The target was a DUF6984 domain-containing protein from Bacteroidota.

Target sequence: MAERREVREEELVLVKHLIQLGGENPSDFELPMMVDDYENAVMGSINFTEPEKSPYKGDIVQVVYRDVDRVPVVITLTKNENNEILDMDFWKKDFSKLQQYPKPEDVQIFNNNGLV

Starting nanobody binder, numbered sequentially: QVQLVESGGGLVQAGGSLRLSCAVSGRTSSVQAMGWFRQAPGKEREFVAGIASDGIFTYVADSAKGRFTISRDNAKNSVYLQMDSLKPEDTALYYCAARLRRSLEALALEEGNDYWGQGTQVTVSS

Structure prediction before any mutation:
């Protein structure tokens, strides 16, 4: 089960940056102070809004950076039909534990050109 | 509501191949990730493979790497598990699962999924 907790400052900073990279304004979103992460989850993914309240509408942006072990990590920010942030999903290519959370300057827009 | 129907199971000789299908119906646009689990007799249900709704990002359990491939066909609202080089230990009831949130690492957890199919039996004989 997901475990409800307070959002971390580094997570909020990243979400706001990702909203801007996706061409949207962070002030148009109501960012909750509580998030869910998953027990046994190690890549850093978090859920902001429960899907039964308002379902997925679309992706705001996908970005990529390299963790300190040089493994690529793709981050996808999604929103629901109420224009609330739904998920910030981390996909690390080798499925290993996330070693270092990215700073906003570390990420760049992911252009679906493959991660070999 | 989302409904999942598995098909493609059956009896196959060791070293053979099968392709499982999972047809998705209902509110299909709300599904953000899908995957396959399996349950052998007397064992807990275990994760096999998962795929995000974009069809690009996947995750395959170590026991299936190199032998199983997950894919999806958005036009058919279907997800597939291609199983090659089958072994008797792959004998199990295979379940399709879906979640309304994106994370593949959460998909890999039994409790991370919102919808389940009824399963399709795969039996691999020696």
């Amino acid at each position: 089960m997901a475990e409800r907790r307070e959002v971390r400052e580094e997570e909020l900073v990243l979400v706001k940056h990702l909203i801007q990279l996706g061409g949207e304004n962070p002030s148009d979103f109501e960012l909750p102070m509580m998030v869910d992460d998953y027990e046994n989850a190690v890549m850093g993914s978090i859920n902001f809004t429960e899907p039964e309240k308002s379902p997925y509408k679309g992706d705001i942006v996908q970005v990529v950076y390299r963790d300190v072990d040089r493994v690529p990590v793709v981050i996808t920010l999604t929103k629901n039909e109420n224009n609330e942030i739904l998920d910030m999903d981390f996909w690390k290519k080798d499925f290993s534990k996330l070693q270092q959370y990215p700073k906003p300057e570390d990420v760049q827009i992911f252009n679906n050109n493959g991660l070999v | 509501q989302v409904q999942l129907v598995e098909s493609g199971g059956g009896l196959v000789q060791a070293g053979g191949s099968l392709r499982l299908s999972c047809a998705v119906s209902g509110r299909t646009s709300s599904v953000q990730a899908m995957g396959w689990f399996r349950q052998a007799p007397g064992k807990e249900r275990e994760f096999v493979a998962g795929i995000a709704s974009d069809g690009i990002f996947t995750y395959v359990a170590d026991s299936a790497k190199g032998r199983f491939t997950i894919s999806r066909d958005n036009a058919k609202n279907s997800v597939y598990l291609q199983m090659d080089s089958l072994k008797p230990e792959d004998t199990a009831l295979y379940y399709c699962a879906a979640r309304l949130r994106r994370s593949l690492e959460a998909l890999a957890l039994e409790e991370g999924n919102d919808y389940w199919g009824q399963g399709t039996q795969v039996t691999v004989s020696s």

All structures and binding changes described here came from computation, not from experiment.

## Variant 1

The binder swaps F57M, Y59W and R102F were predicted to diminish binding sharply. In the starting design, the first baseline, CDR3 residue R102 formed a salt bridge with target D59 and a hydrogen bond with target Y56. Phenylalanine could supply neither, a plausible cause, although the variant could not be placed reliably on the target.

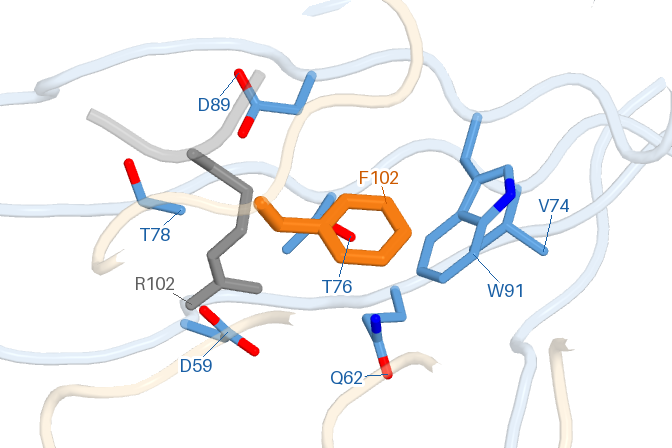
R102F near target D59, T76 and D89, with the old side chain gray, the new one orange and target residues blue. Here and below, any dashes link polar atoms that lie close in one sampled model; the text follows the consensus of the predictions, so the two can differ.

## Variant 2

With Q32R, F57N and T58S, predicted binding was weaker. R32 in CDR1 gained a salt bridge to target D87. In CDR2, however, the small, polar N57 lost phenylalanine's contacts with target V74 and F110, and position 58 lost its backbone hydrogen bond to target W91. These losses may have outweighed the new charge pair.

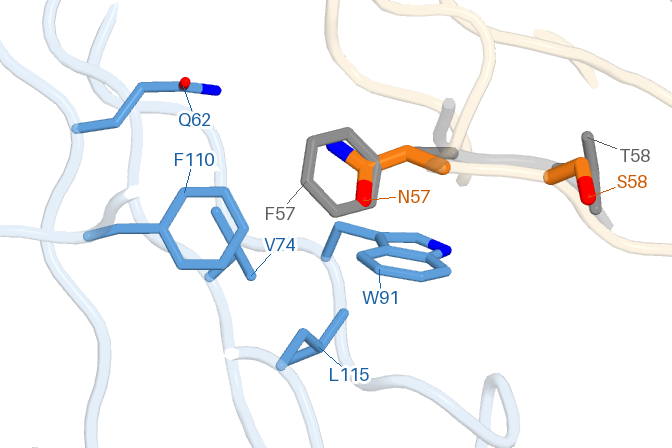
F57N and T58S beside target V74, W91 and F110.

## Variant 3

S29D, D54Y and Y59N brought a large predicted loss. Binder S29 and D54 had been peripheral, whereas Y59 had rested against target F95. Removing that aromatic pairing may have mattered, but no dependable binding geometry emerged.

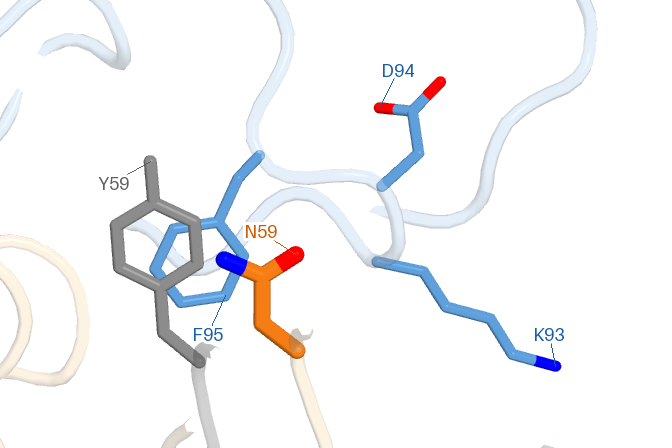
Y59N near target K93, D94 and F95.

## Variant 4

The modelled interaction got much weaker with R99V and S103G. Valine could not keep R99's hydrogen bond to target Y38, and binder R102 lost its bonds to target Y56 and D87. S103 had made little contact itself, so glycine may have acted by loosening CDR3.

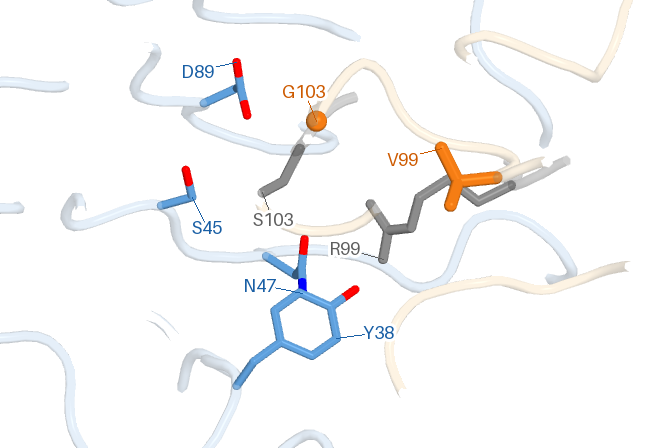
S103G and R99V with target Y38, S45 and D89.

## Variant 5

R27Y, Y59Q and L109I were predicted to diminish binding. Q59 still met target F95, though without an aromatic ring, and I109 settled against target N40. Elsewhere, binder E111 lost its hydrogen bond to the target M1 backbone, and binder R101 approached the like-charged target R4, both possibly unfavorable.

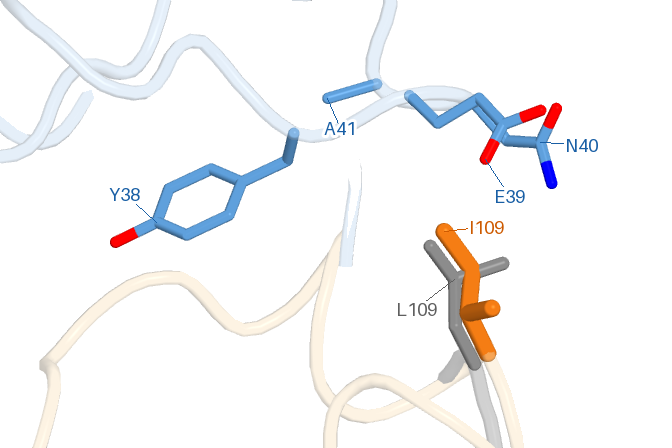
L109I beside target E39 and N40.

## Variant 6

Combining F57P, L100Y and R101L gave a predicted loss. Y100 preserved contact with target P51, but P57 reached only W91 in the target's hydrophobic patch. L101 lay against target Y38 and L86, among others, yet surrendered arginine's salt bridge to target D36 and hydrogen bond to N47. The added nonpolar contact apparently did not compensate.

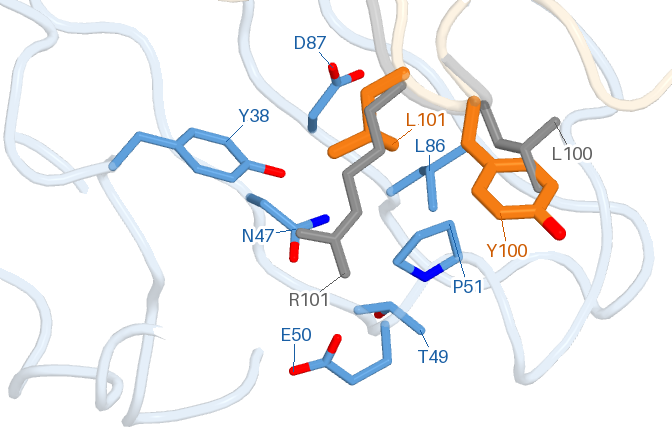
R101L and L100Y among target Y38, N47, P51 and L86.

## Variant 7

Predicted binding was far weaker after T58I, R101I and L104F. Isoleucine removed the charge that binder R101 had paired with target D36, while phenylalanine added bulk near target D89 and W91. The modelled complex was too uncertain to distinguish these explanations.

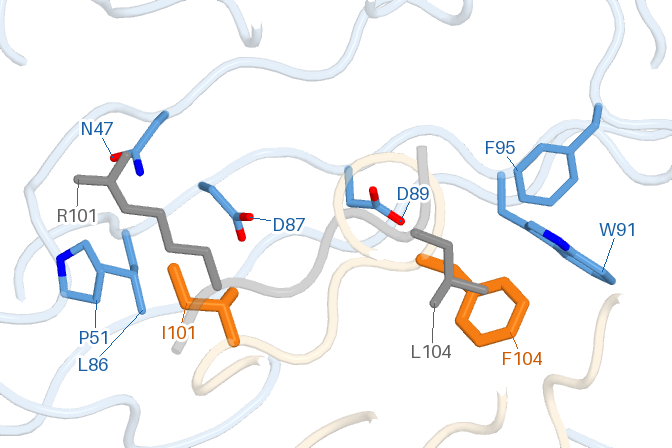
R101I and L104F with target N47, D87, D89 and W91.

## Variant 8

F57Y, R102I and S103K produced a steep predicted loss. As in variant 1, binder R102 gave way to a hydrophobic residue unable to pair with target D59, and the binder's position became uncertain. A neighboring lysine seemed no substitute for the arginine.

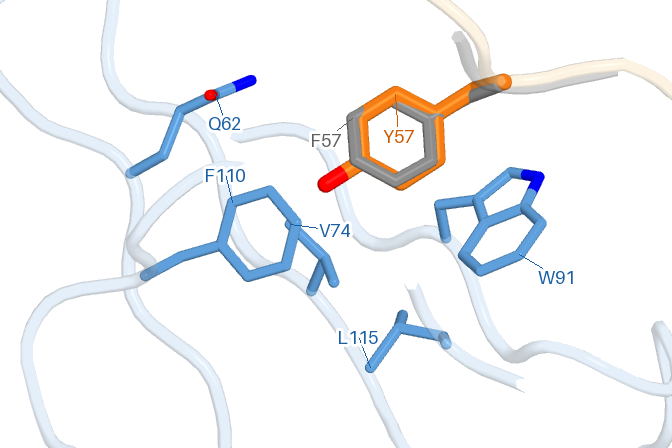
F57Y, overlaid on the baseline pose, near target V74, W91 and F110.

## Variant 9

The swaps F57P, T58K and R101G made the modelled interaction weaker. P57 again lost target V74 and F110, and K58 lacked the backbone hydrogen bond to target W91. Without a side chain, G101 abandoned target D36, N47 and P51, suggesting a poorer hold by both CDR2 and CDR3.

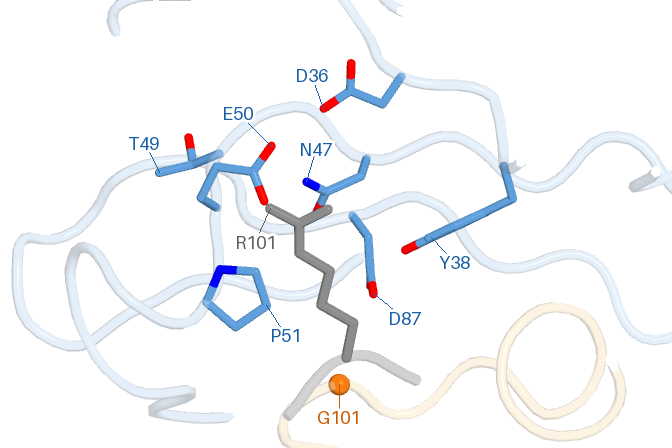
R101G near target D36, N47, P51 and D87.

## Variant 10

Y59T, L104E and L109D were predicted to diminish binding greatly. They removed the binder's ring beside target F95 and introduced acids where leucines had lain near target D89 and E39. Charge repulsion was plausible, but there was no trustworthy structure to confirm it.

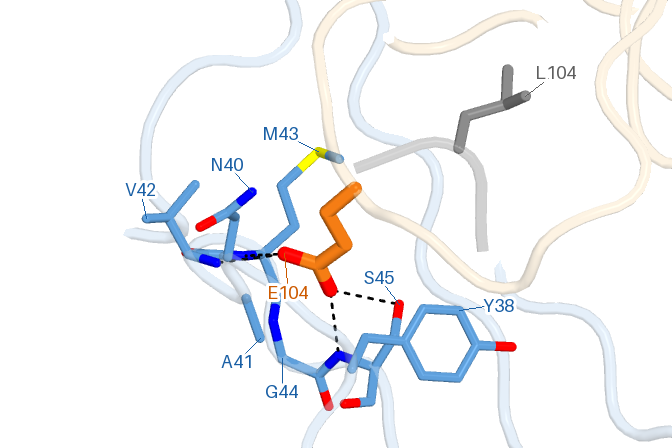
L104E with target Y38 and the N40 to S45 loop.

## Variant 11

With Q32R, M34T and L109Q, predicted binding was much stronger, and this variant became the baseline. R32 kept its contact with target Y56 and added a salt bridge to D87. Q109 hydrogen-bonded to the target E39 backbone, which a leucine side chain cannot do, while T34 made no lasting contact. Binder R102 also exchanged its salt bridge with target D59 for one with D89. No single swap could be credited, particularly as the same R32 bridge had accompanied a loss in variant 2.

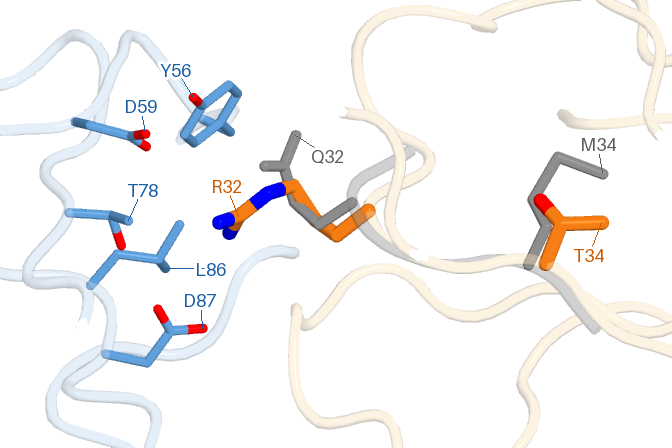
Q32R and M34T with target Y56 and D87.

## Variant 12

F57Y and E105L led to a large predicted loss. Y57 gained a hydrogen bond to target Q62 but lost contact with F110. Binder E105 had accepted a hydrogen bond from the target V42 backbone; L105 stayed against that loop with only nonpolar contacts. The loop's backbone probably suited a carboxylate better.

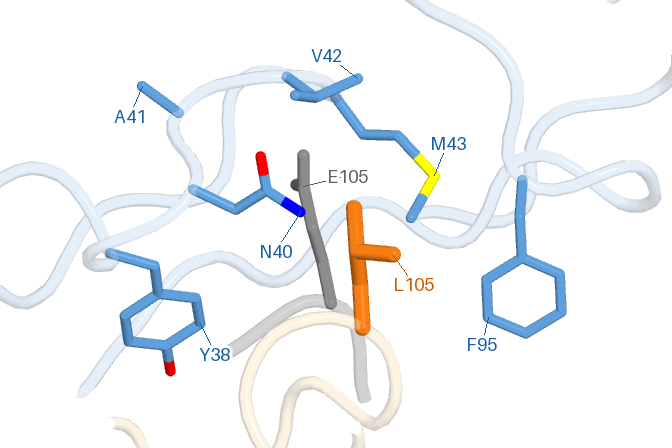
E105L beside target V42, M43 and F95.

## Variant 13

R32Q and F57L were predicted to boost binding, and both were carried forward. The restored Q32 hydrogen-bonded to target D87, so the salt bridge was dispensable in this setting. L57 retained phenylalanine's contacts with target V74, W91 and F110, suggesting that this patch needed a well-fitting hydrophobic group but not necessarily a ring. Nearby, binder I56 also reached target F110.

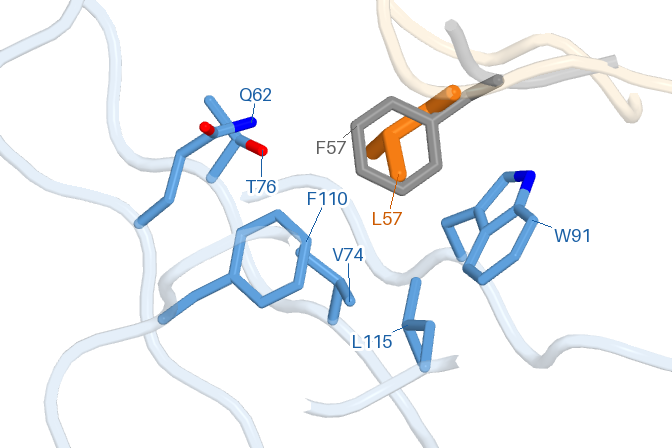
F57L among target V74, W91 and F110.

## Variant 14

After Q32R, L57P and L100Y, the modelled interaction got far weaker. R32 regained its bridge to target D87, but P57 lost target V74 and F110, and Y100 left target P51. Binder T58 also lost its backbone bond to target W91, perhaps because the adjacent proline constrained CDR2.

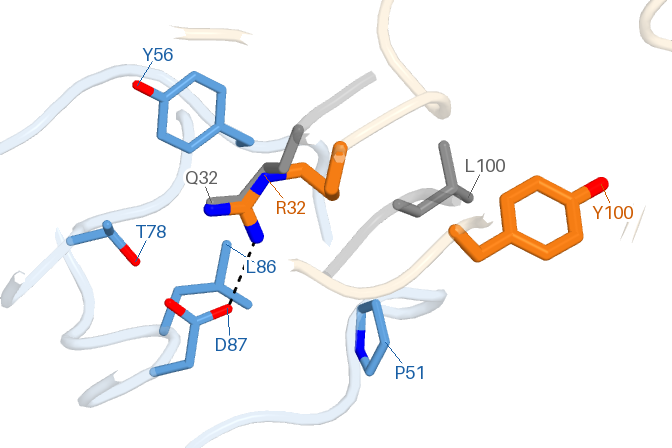
Q32R and L100Y with target P51, Y56 and D87.

## Variant 15

L57P, R101G and L107V left predicted binding much weaker. G101 forfeited arginine's salt bridges to target D36 and E50, and P57 traded leucine's hydrophobic contacts for a backbone bond to target W91 as the binder shifted. Position 107 had no stable contact before or after, making the other swaps likelier causes.

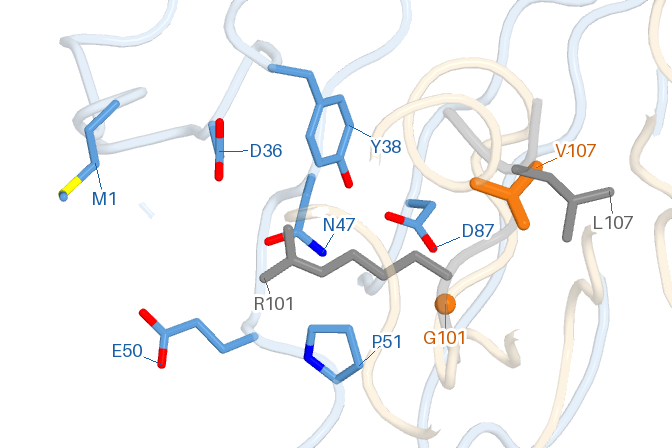
R101G and L107V with target D36, Y38 and E50.

## Variant 16

A52T, T58S and R99S yielded a predicted gain and formed the next baseline. S58 kept the backbone hydrogen bond to target W91, while neither T52 nor S99 engaged the target consistently, so their own contacts did not explain the result. The benefit may have come from a shift in the binder's position, in which Y59 reached target D94 and R101 bonded to the target T49 backbone.

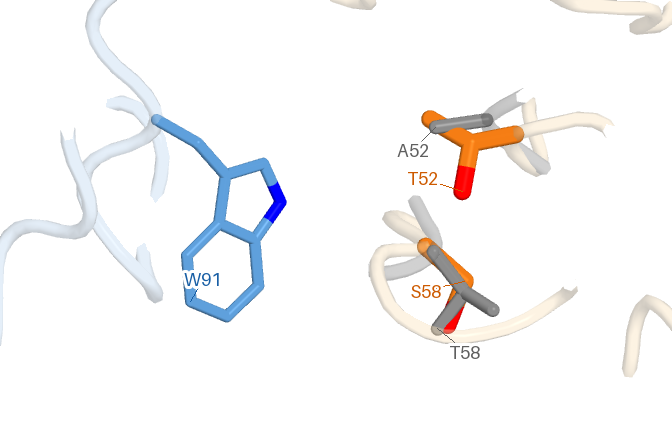
T58S and A52T with target W91.

## Variant 17

S58G, Y59W and E105L were predicted to diminish binding severely. In the baseline, binder E105 hydrogen-bonded to the target backbone from V42 through S45, a network that leucine could not reproduce. The CDR2 swaps may also have disturbed contacts with target W91 and F95, but the new arrangement was unresolved.

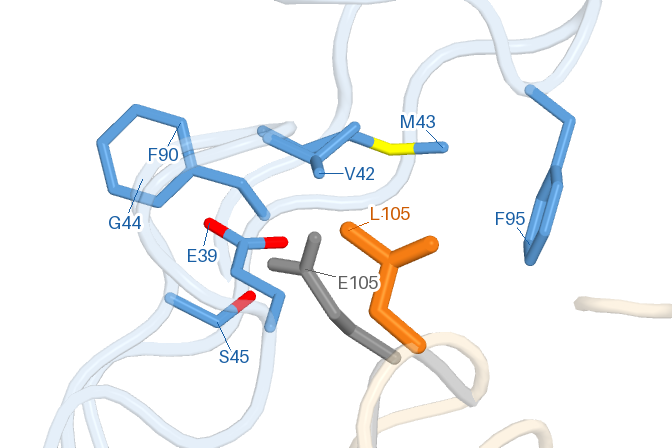
E105L near target V42, M43, G44 and S45.

## Variant 18

The modelled interaction became much weaker with R101L, S103D and E105K. L101 could not keep the salt bridges to target E50 and D87, D103 put an acid where serine had bonded to target D89, and K105 reversed the charge facing the target's V42 to S45 loop. Any of these could have contributed, and no reliable complex was obtained.

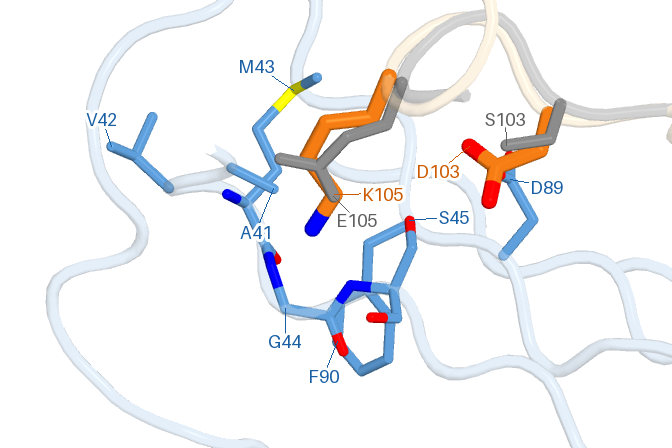
E105K and S103D, overlaid on the baseline pose, near target V42, S45 and D89.

## Final design and target preferences

Variant 16 was the best overall, with far stronger predicted binding than the start. It carried M34T, A52T, F57L, T58S, R99S and L109Q.

Final sequence: QVQLVESGGGLVQAGGSLRLSCAVSGRTSSVQATGWFRQAPGKEREFVAGITSDGILSYVADSAKGRFTISRDNAKNSVYLQMDSLKPEDTALYYCAASLRRSLEALAQEEGNDYWGQGTQVTVSS

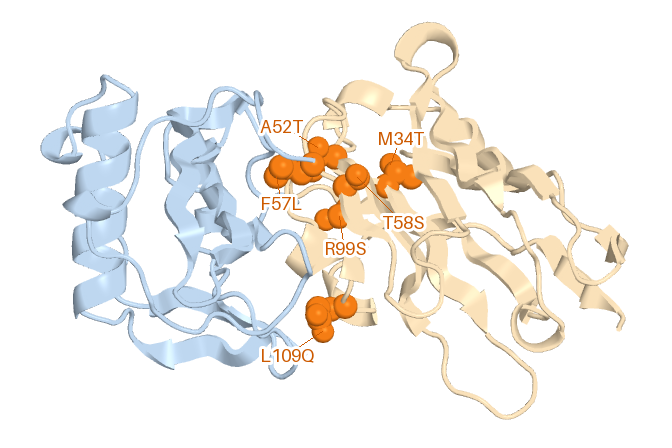
The final complex, with the target pale blue, the binder pale orange and side chains that differ from the start as orange spheres.

Because swaps always came in groups, preferences at single positions remained inferences. In CDR3, the predictions favored arginine at 101 facing target E50 and D87, arginine at 102 facing target Y56 and D59, and glutamate at 105 accepting backbone hydrogen bonds from the target's V42 to S45 loop. Every variant that replaced one of these fared worse. Between them, the small, polar S103 bonded to target D89, and the hydrophobic L104 met target W91 and F95.

In CDR2, the predictions favored leucine at 57 against target V74 and W91, a backbone hydrogen bond from serine or threonine at 58 to target W91, and tyrosine at 59 against target F95. Glutamine at binder position 109, finally beside target Y38, belonged to the largest predicted gain. The predictions disfavored designs with proline or polar residues at 57, replacements for Y59, glycine at 101 or 103, new acids near target D89, or hydrophobic residues in place of the charges at 101, 102 and 105.